Engineer: The target is the lipoyl-binding domain-containing protein from Bacillus taeanensis.

Target sequence: MKQVIEALYSPCHGKVEEVYVKLGAYVYEWEKLFVIRTTEQIEEVSIGISGKISKLNIQKGDIVNPDMILAELEDDFVISGSD

Starting minibinder: SFEEEVREILDGVEGFTLEPSETSKYPIQIVRELENGEKQRIYFSYDPVPSMNVVITNASEDTIRLGKAINAILRRYKRELLAQ

Folding the sequences together gives this model.
Amino acid sequence: MKQVIEALYSPCHGKVEEVYVKLGAYVYEWEKLFVIRTTEQIEEVSIGISGKISKLNIQKGDIVNPDMILAELEDDFVISGSD
Amino acid sequence: SFEEEVREILDGVEGFTLEPSETSKYPIQIVRELENGEKQRIYFSYDPVPSMNVVITNASEDTIRLGKAINAILRRYKRELLAQ
């Protein structure tokens, strides 16, 4: 199986209130990665991927929109030895 | 199909509905409105360009469990595509 880079796109329009990860960090699926404040509510964002953060495009205070890439992850699911 | 498998999962839980989303990157969302008016959302894409992944906002134990079930379906479809 191949190594896959997965893009994490912003699901919403808002302002980044927190970033809990750093470039190069290893994260586990469903970990809280970011907090985005929208006009409706606070959104605590997690993703179903374990792997290394290979790109991190946001910091606290940034404005984000749908379709922006917030981060890229090296998806660990394709490691050999898993069925 | 992917949509049929997701619908079967949703038939097994209450309070979640499958809705189109406003973003092209996660065109489908699963939504639950809590009693206080807050919403929990699960976003996913099964198009390998740009990505096949699941994003959850405001996760709780039951939305993570649902997200894991959807993620397992996506992993099967991703494996099939990569094997071609």

Analyst: Every structure and outcome here is a computed prediction, with no measured affinity behind it.

Engineer: The first design is R75G. In the binder's second helix, R75 rests against target F77. What happens?

Analyst: The mutation is expected to make little difference. Glycine keeps no lasting hold on the target, and binder N53 loses contact with target I49. The arginine's contact with F77 seems dispensable. We keep the starting sequence as the working design.

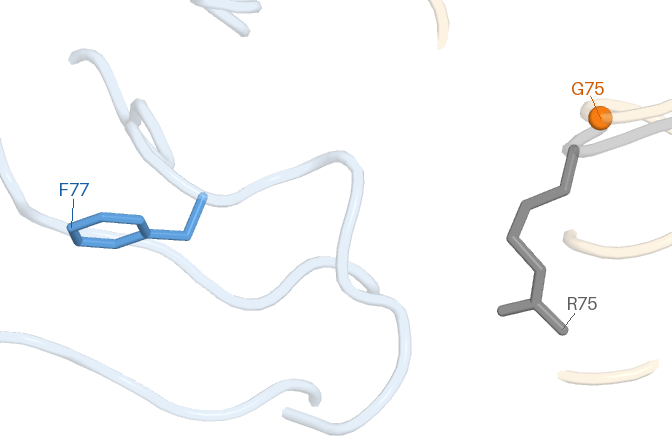
R75G near target F77, with the old side chain in gray, the new one in orange and target residues in blue. Throughout, dashed lines are the polar contacts of just the one model drawn; the description keeps to bonds found in a majority of the models.

Engineer: What about I64V, in the same helix, where the isoleucine lies against target W30?

Analyst: Predicted binding stays about level. Valine is one carbon smaller but still meets W30, so either branched hydrophobic side chain appears to serve. I64 stays.

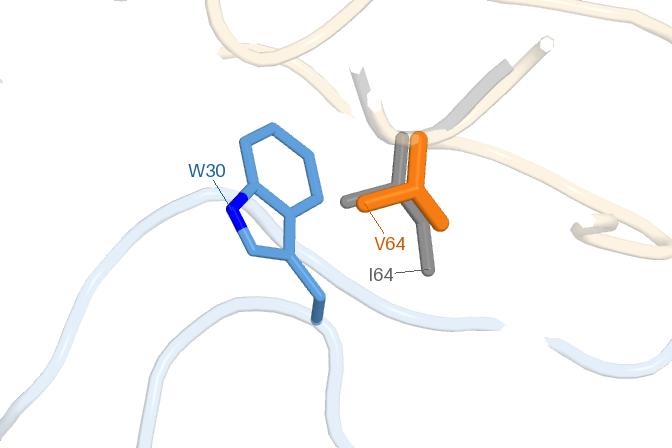
I64V beside target W30.

Engineer: Further along that helix is K78W. The lysine forms salt bridges with target E6 and D75 and touches target F77.

Analyst: This is expected to help, and it becomes the working design. Yet the tryptophan has no stable contact with the target. Elsewhere, binder T23 meets target P11, and binder K39 and R41 gain salt bridges with target E40 and E43, respectively. Binder M52 and N53 give up some contacts. The benefit may come from a shift in how the binder sits.

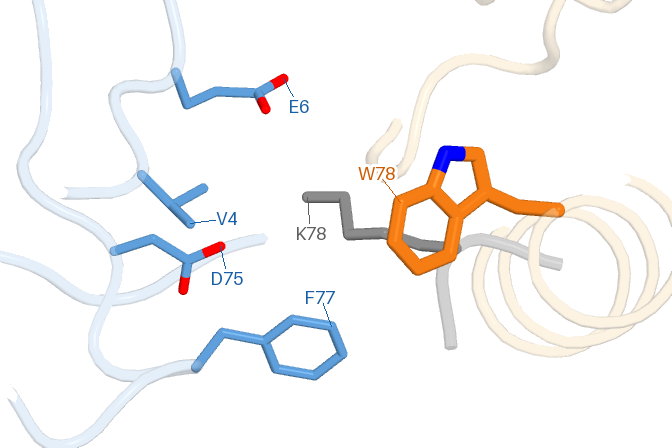
K78W with target V4, E6, D75 and F77.

Engineer: Consider K39R+Y43F+I56V. In the binder's third strand, K39 pairs with target E40 and bonds through its backbone to target Q41, while Y43 covers target P11. In the fourth, I56 touches target W30 and pairs backbones with target S46.

Analyst: The expected effect is neutral, so the working design stands. R39 keeps the backbone bond without the salt bridge, F43 still covers P11, and V56 keeps its partners while also resting on S46. These conservative swaps suggest that the tyrosine hydroxyl and the isoleucine's extra carbon matter little.

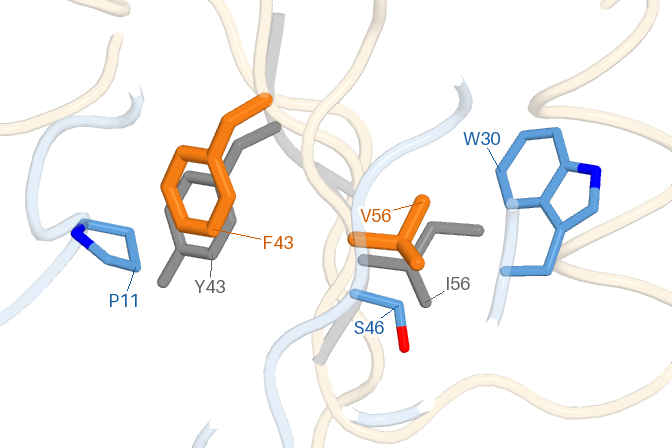
I56V and Y43F with target P11, W30 and S46.

Engineer: How does T23S+M52H fare? Both are in binder loops, with T23 against target P11 and P66, and M52 just grazing target E6.

Analyst: The pair is expected to help and is carried forward. S23 stays on P11 and hydrogen-bonds to target D67, while H52 still only grazes E6. Binder N53 trades contact with target G48 for I47. The smaller serine may place its hydroxyl more easily, though the credit cannot be divided between the mutations.

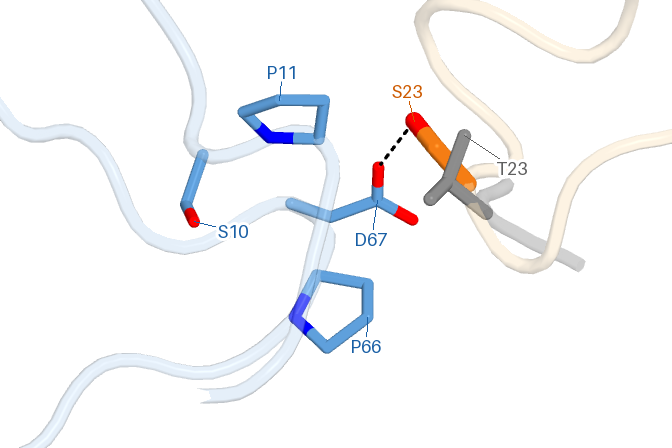
T23S with target S10, P11, P66 and D67.

Engineer: And S23D, replacing that serine on target P11 and D67?

Analyst: I would expect it to hurt. D23 only brushes target P66. The hydrogen bonds to target D67 from position 23, binder S24 and the binder K25 backbone disappear, although K25 gains a salt bridge there. Aspartate cannot normally donate a hydrogen bond and probably repels D67, unsettling the loop. We keep serine.

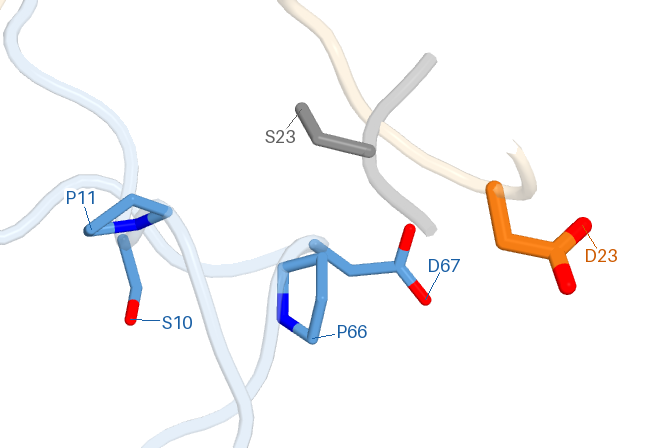
S23D with target S10, P11, P66 and D67.

Engineer: Take N58Q+I64N. Just past the binder's fourth strand, N58 hydrogen-bonds to target E43 and the backbones of target I42 and E44. I64 sits on target W30.

Analyst: Together they are expected to hurt, so neither is kept. Q58 holds E44 but lets go of I42 and E43, and binder N53 loses target E6 and I47. N64 still touches W30. Glutamine may be too long for asparagine's bonding pattern, or a polar group may suit the tryptophan poorly.

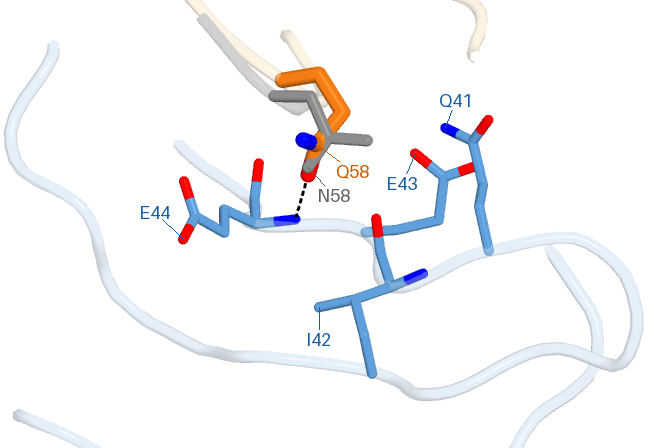
N58Q with target Q41, I42, E43 and E44.

Engineer: What of E19L+E22L+A83S? Binder E19, in the first strand, and A83, near the C-terminus, have no consistent target partners. Loop residue E22 skims target H13 and P66.

Analyst: No real change is expected. L22 settles against P66, while L19 and S83 stay out of the interface. A little hydrophobic contact at the rim apparently adds little, and we leave the working design alone.

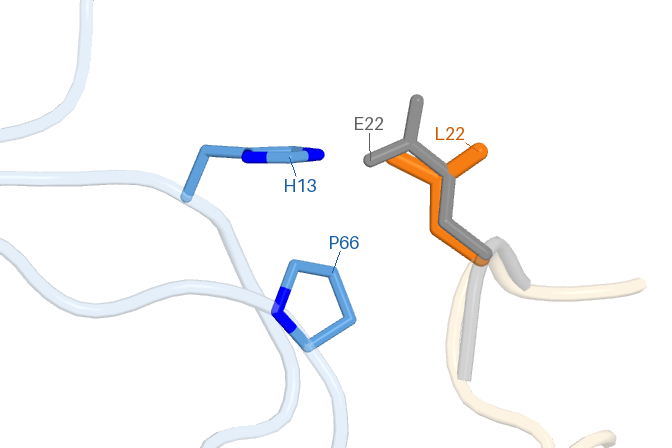
E22L with target H13 and P66.

Engineer: E22K+K25I changes that same glutamate, along with binder K25, which lies against target Y9 and D67 and bonds to D67 through its backbone.

Analyst: This also comes out about even in the predictions and is not adopted. K22 only skims target P66, I25 reproduces the lysine's contacts, and binder I56 adds a backbone bond to target S46. Position 25 seems to work through its backbone and carbon chain more than its charge.

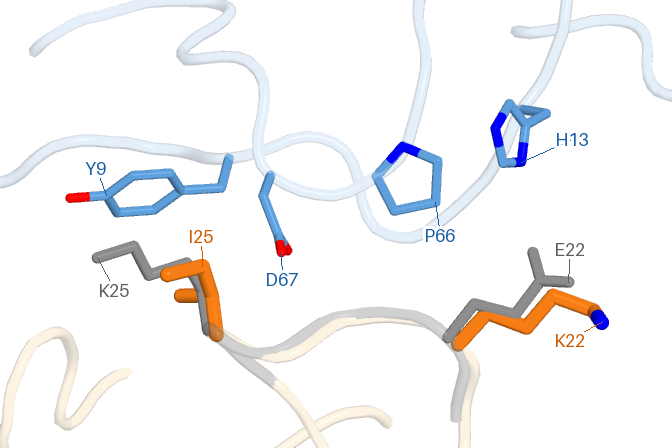
K25I and E22K with target Y9, H13, P66 and D67.

Engineer: Now E38D+R41F+S51F. In the binder's third strand, E38 lightly touches target Q41, and R41 forms salt bridges with target E40 and E43. Loop residue S51 grazes target E6.

Analyst: They are expected to neither help nor hurt, so the working design holds. D38 and F51 remain marginal, and F41 leans on E43. The salt bridges from position 41 vanish, as does binder K39's with E40, while binder I56 gains a backbone bond to target S46. Those charge pairs may be worth little, perhaps because water competes for them.

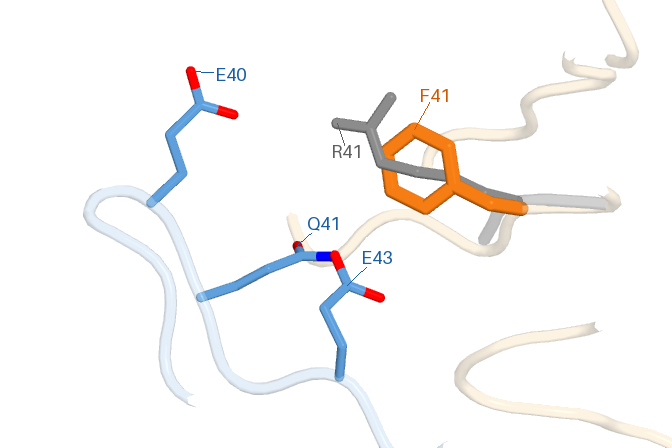
R41F with target E40, Q41 and E43.

Engineer: P50D+S51Q+H52S rewrites a stretch of binder loop where each residue makes only glancing contact with target E6.

Analyst: That is expected to hurt, and we drop it. D50 brushes target Y9, Q51 rests on it, and S52 stays marginal at E6. Binder N53 loses target I49. Adding negative charge near an acidic target could be the cost, as could a changed loop shape.

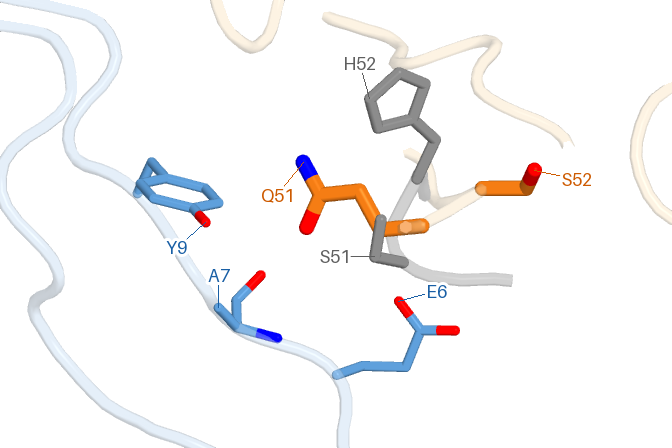
S51Q and H52S with target E6, A7 and Y9.

Engineer: What about P50K+D62E+L66V? Binder P50 grazes target E6, while D62 and L66, in the second helix, make no regular contact with the target.

Analyst: The combination is expected to help and becomes the working design. None of the new side chains stays in touch with the target, but binder H52 now lies against target E6, and binder I56 adds a backbone bond to target S46. The contacts do not really explain the gain. Lysine's charge might suit the acidic target, but its effect is not isolated.

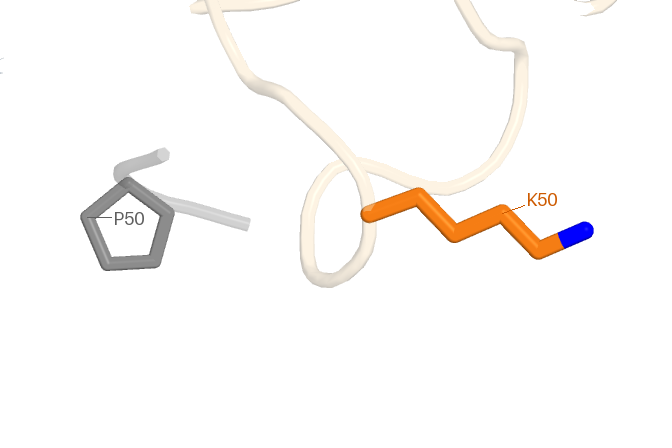
P50K, with the old binder laid onto the new pose and no target residue close enough to draw.

Engineer: Next is R41Y+Y43W+T57P. Binder R41 pairs with target E40 and E43, and binder Y43 covers target P11. In the fourth strand, T57 hydrogen-bonds to target E43 and touches it and V45.

Analyst: These are expected to hurt badly and are discarded. Y41 hardly reaches target Q41 and E43, W43 stays on P11, and P57 merely rests on E43. Despite new contacts elsewhere, binder S23 and S24 lose their bonds to target D67. I suspect the proline, which lacks an amide hydrogen and could distort the strand that pairs with the target. Losing R41 was tolerated earlier, but tryptophan's bulk may also contribute.

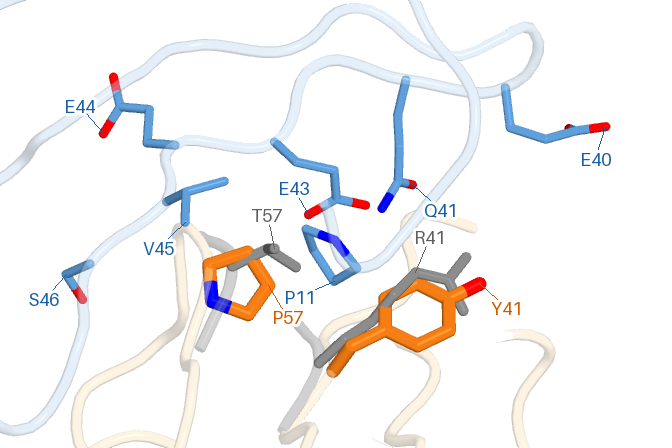
T57P and R41Y with target P11, E40, Q41, E43, E44, V45 and S46.

Engineer: How about K39T+N53M? Binder K39 holds target E40 and Q41. Loop residue N53 hydrogen-bonds to target E6 and nestles against target I47 and I49.

Analyst: Expect them to hurt; the working design is unchanged. T39 bonds to Q41 but loses E40. M53 touches target E6, L8, I47 and I49 without asparagine's hydrogen bond. Binder S51 and H52 pick up bonds to E6, while binder K25, Y26 and R41 each lose ground. The longer side chain at 53 may displace the binder, though K39T could share the blame.

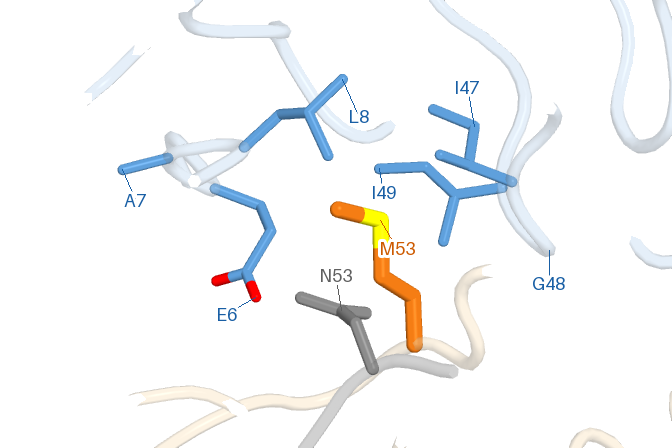
N53M with target E6, A7, L8, I47, G48 and I49.

Engineer: Then K25M+Y26L+G67L. Binder K25 contacts target Y9 and D67. Its neighbor Y26 lies against target Y9 and P11 and hydrogen-bonds to the Y9 backbone. Binder G67, in the second helix, just reaches target W30.

Analyst: The set is expected to hurt severely, so it is rejected. M25 preserves the lysine's contacts, but L26 keeps only its packing against Y9. L67 presses on W30, and binder H52 and K39 lose target E6 and E40, respectively. Removing the tyrosine's ring and hydroxyl is a plausible cause, as is crowding W30 with leucine.

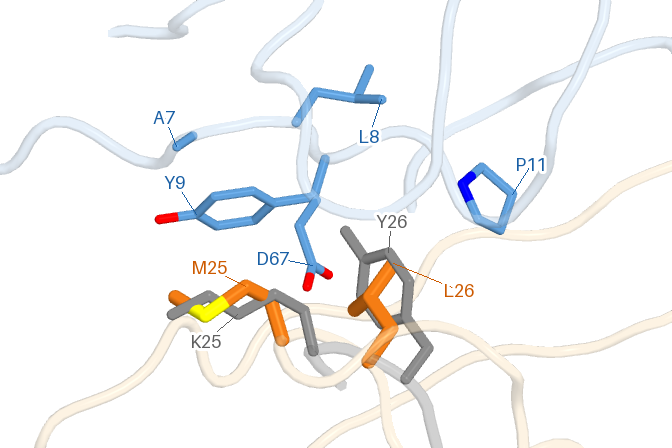
Y26L and K25M with target A7, L8, Y9, P11 and D67.

Engineer: In Y43H+V55L, the binder's tyrosine covers target P11, and its fourth-strand valine touches target I47. What is the outlook?

Analyst: It is expected to hurt, and both original residues stay. H43 still meets P11, but L55 leaves I47 for target P11 and V45. Binder R75 swaps its bond to the target G48 backbone for a salt bridge with target D75. Leucine may fit this strand less well than compact valine, or histidine may be too polar a cover for P11.

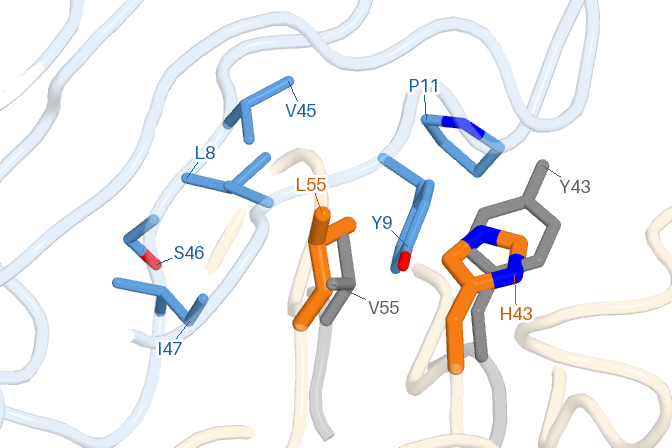
V55L and Y43H with target L8, Y9, P11, V45, S46 and I47.

Engineer: And K25L+Y26E+N53F? Binder K25 holds target Y9 and D67, Y26 holds target Y9 and P11, and N53 holds target E6, I47 and I49.

Analyst: This combination is expected to hurt and is set aside. L25 keeps only Y9, E26 scarcely reaches P11, and the binder loop loses its hydrogen bonds to D67. F53 spreads across target E6, L8, I47, G48 and I49 without bonding to E6. Wider hydrophobic contact apparently does not make up for the lost tyrosine and hydrogen bonds, though no single mutation can be blamed.

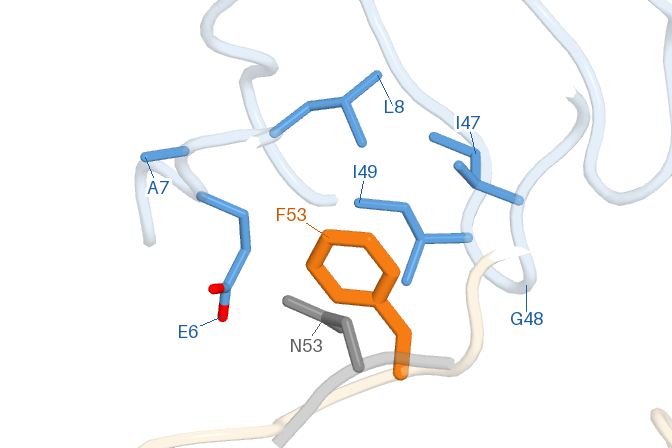
N53F with target E6, A7, L8, I47, G48 and I49.

Engineer: Which design is best overall?

Analyst: The working design, carrying T23S+P50K+M52H+D62E+L66V+K78W. Together these are expected to help greatly relative to the start, and the predicted interface is a confident one.

Its sequence is: SFEEEVREILDGVEGFTLEPSESSKYPIQIVRELENGEKQRIYFSYDPVKSHNVVITNASEETIRVGKAINAILRRYWRELLAQ

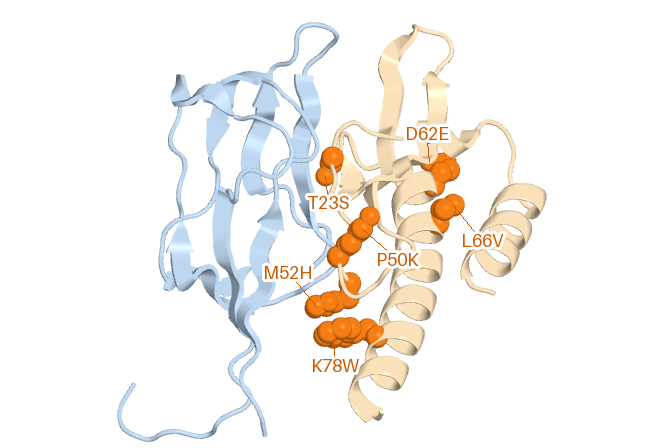
The whole final complex, with the target in pale blue, the binder in pale orange and side chains that differ from the start as orange spheres.

Engineer: So what does this target want from a binder?

Analyst: The predictions favor a strand at binder positions 54 to 58 that pairs backbones with target E44, S46 and G48. Along it, they favor compact valine at 55, threonine at 57 and a short amide at 58. Target W30 suits branched hydrophobic residues at binder 54, 56 and 64. Binder H52 and N53 supply hydrogen bonds to target E6.

On the other side, the predictions favor a small hydroxyl at binder 23, with S24 and the backbone of 25, to hold target D67. They also favor tyrosine at binder 26 against target Y9 and P11, and tyrosine or phenylalanine at binder 43 over P11. The salt bridges from binder 39 and 41 look negotiable, and tryptophan is preferred to lysine at 78 despite making no lasting contact.

The clearest thing to avoid is aspartate at binder 23. The predictions also argue against proline at 57, replacing Y26, and bulky hydrophobic residues at 53 or 67, though each of those warnings rests on mutations made in combination.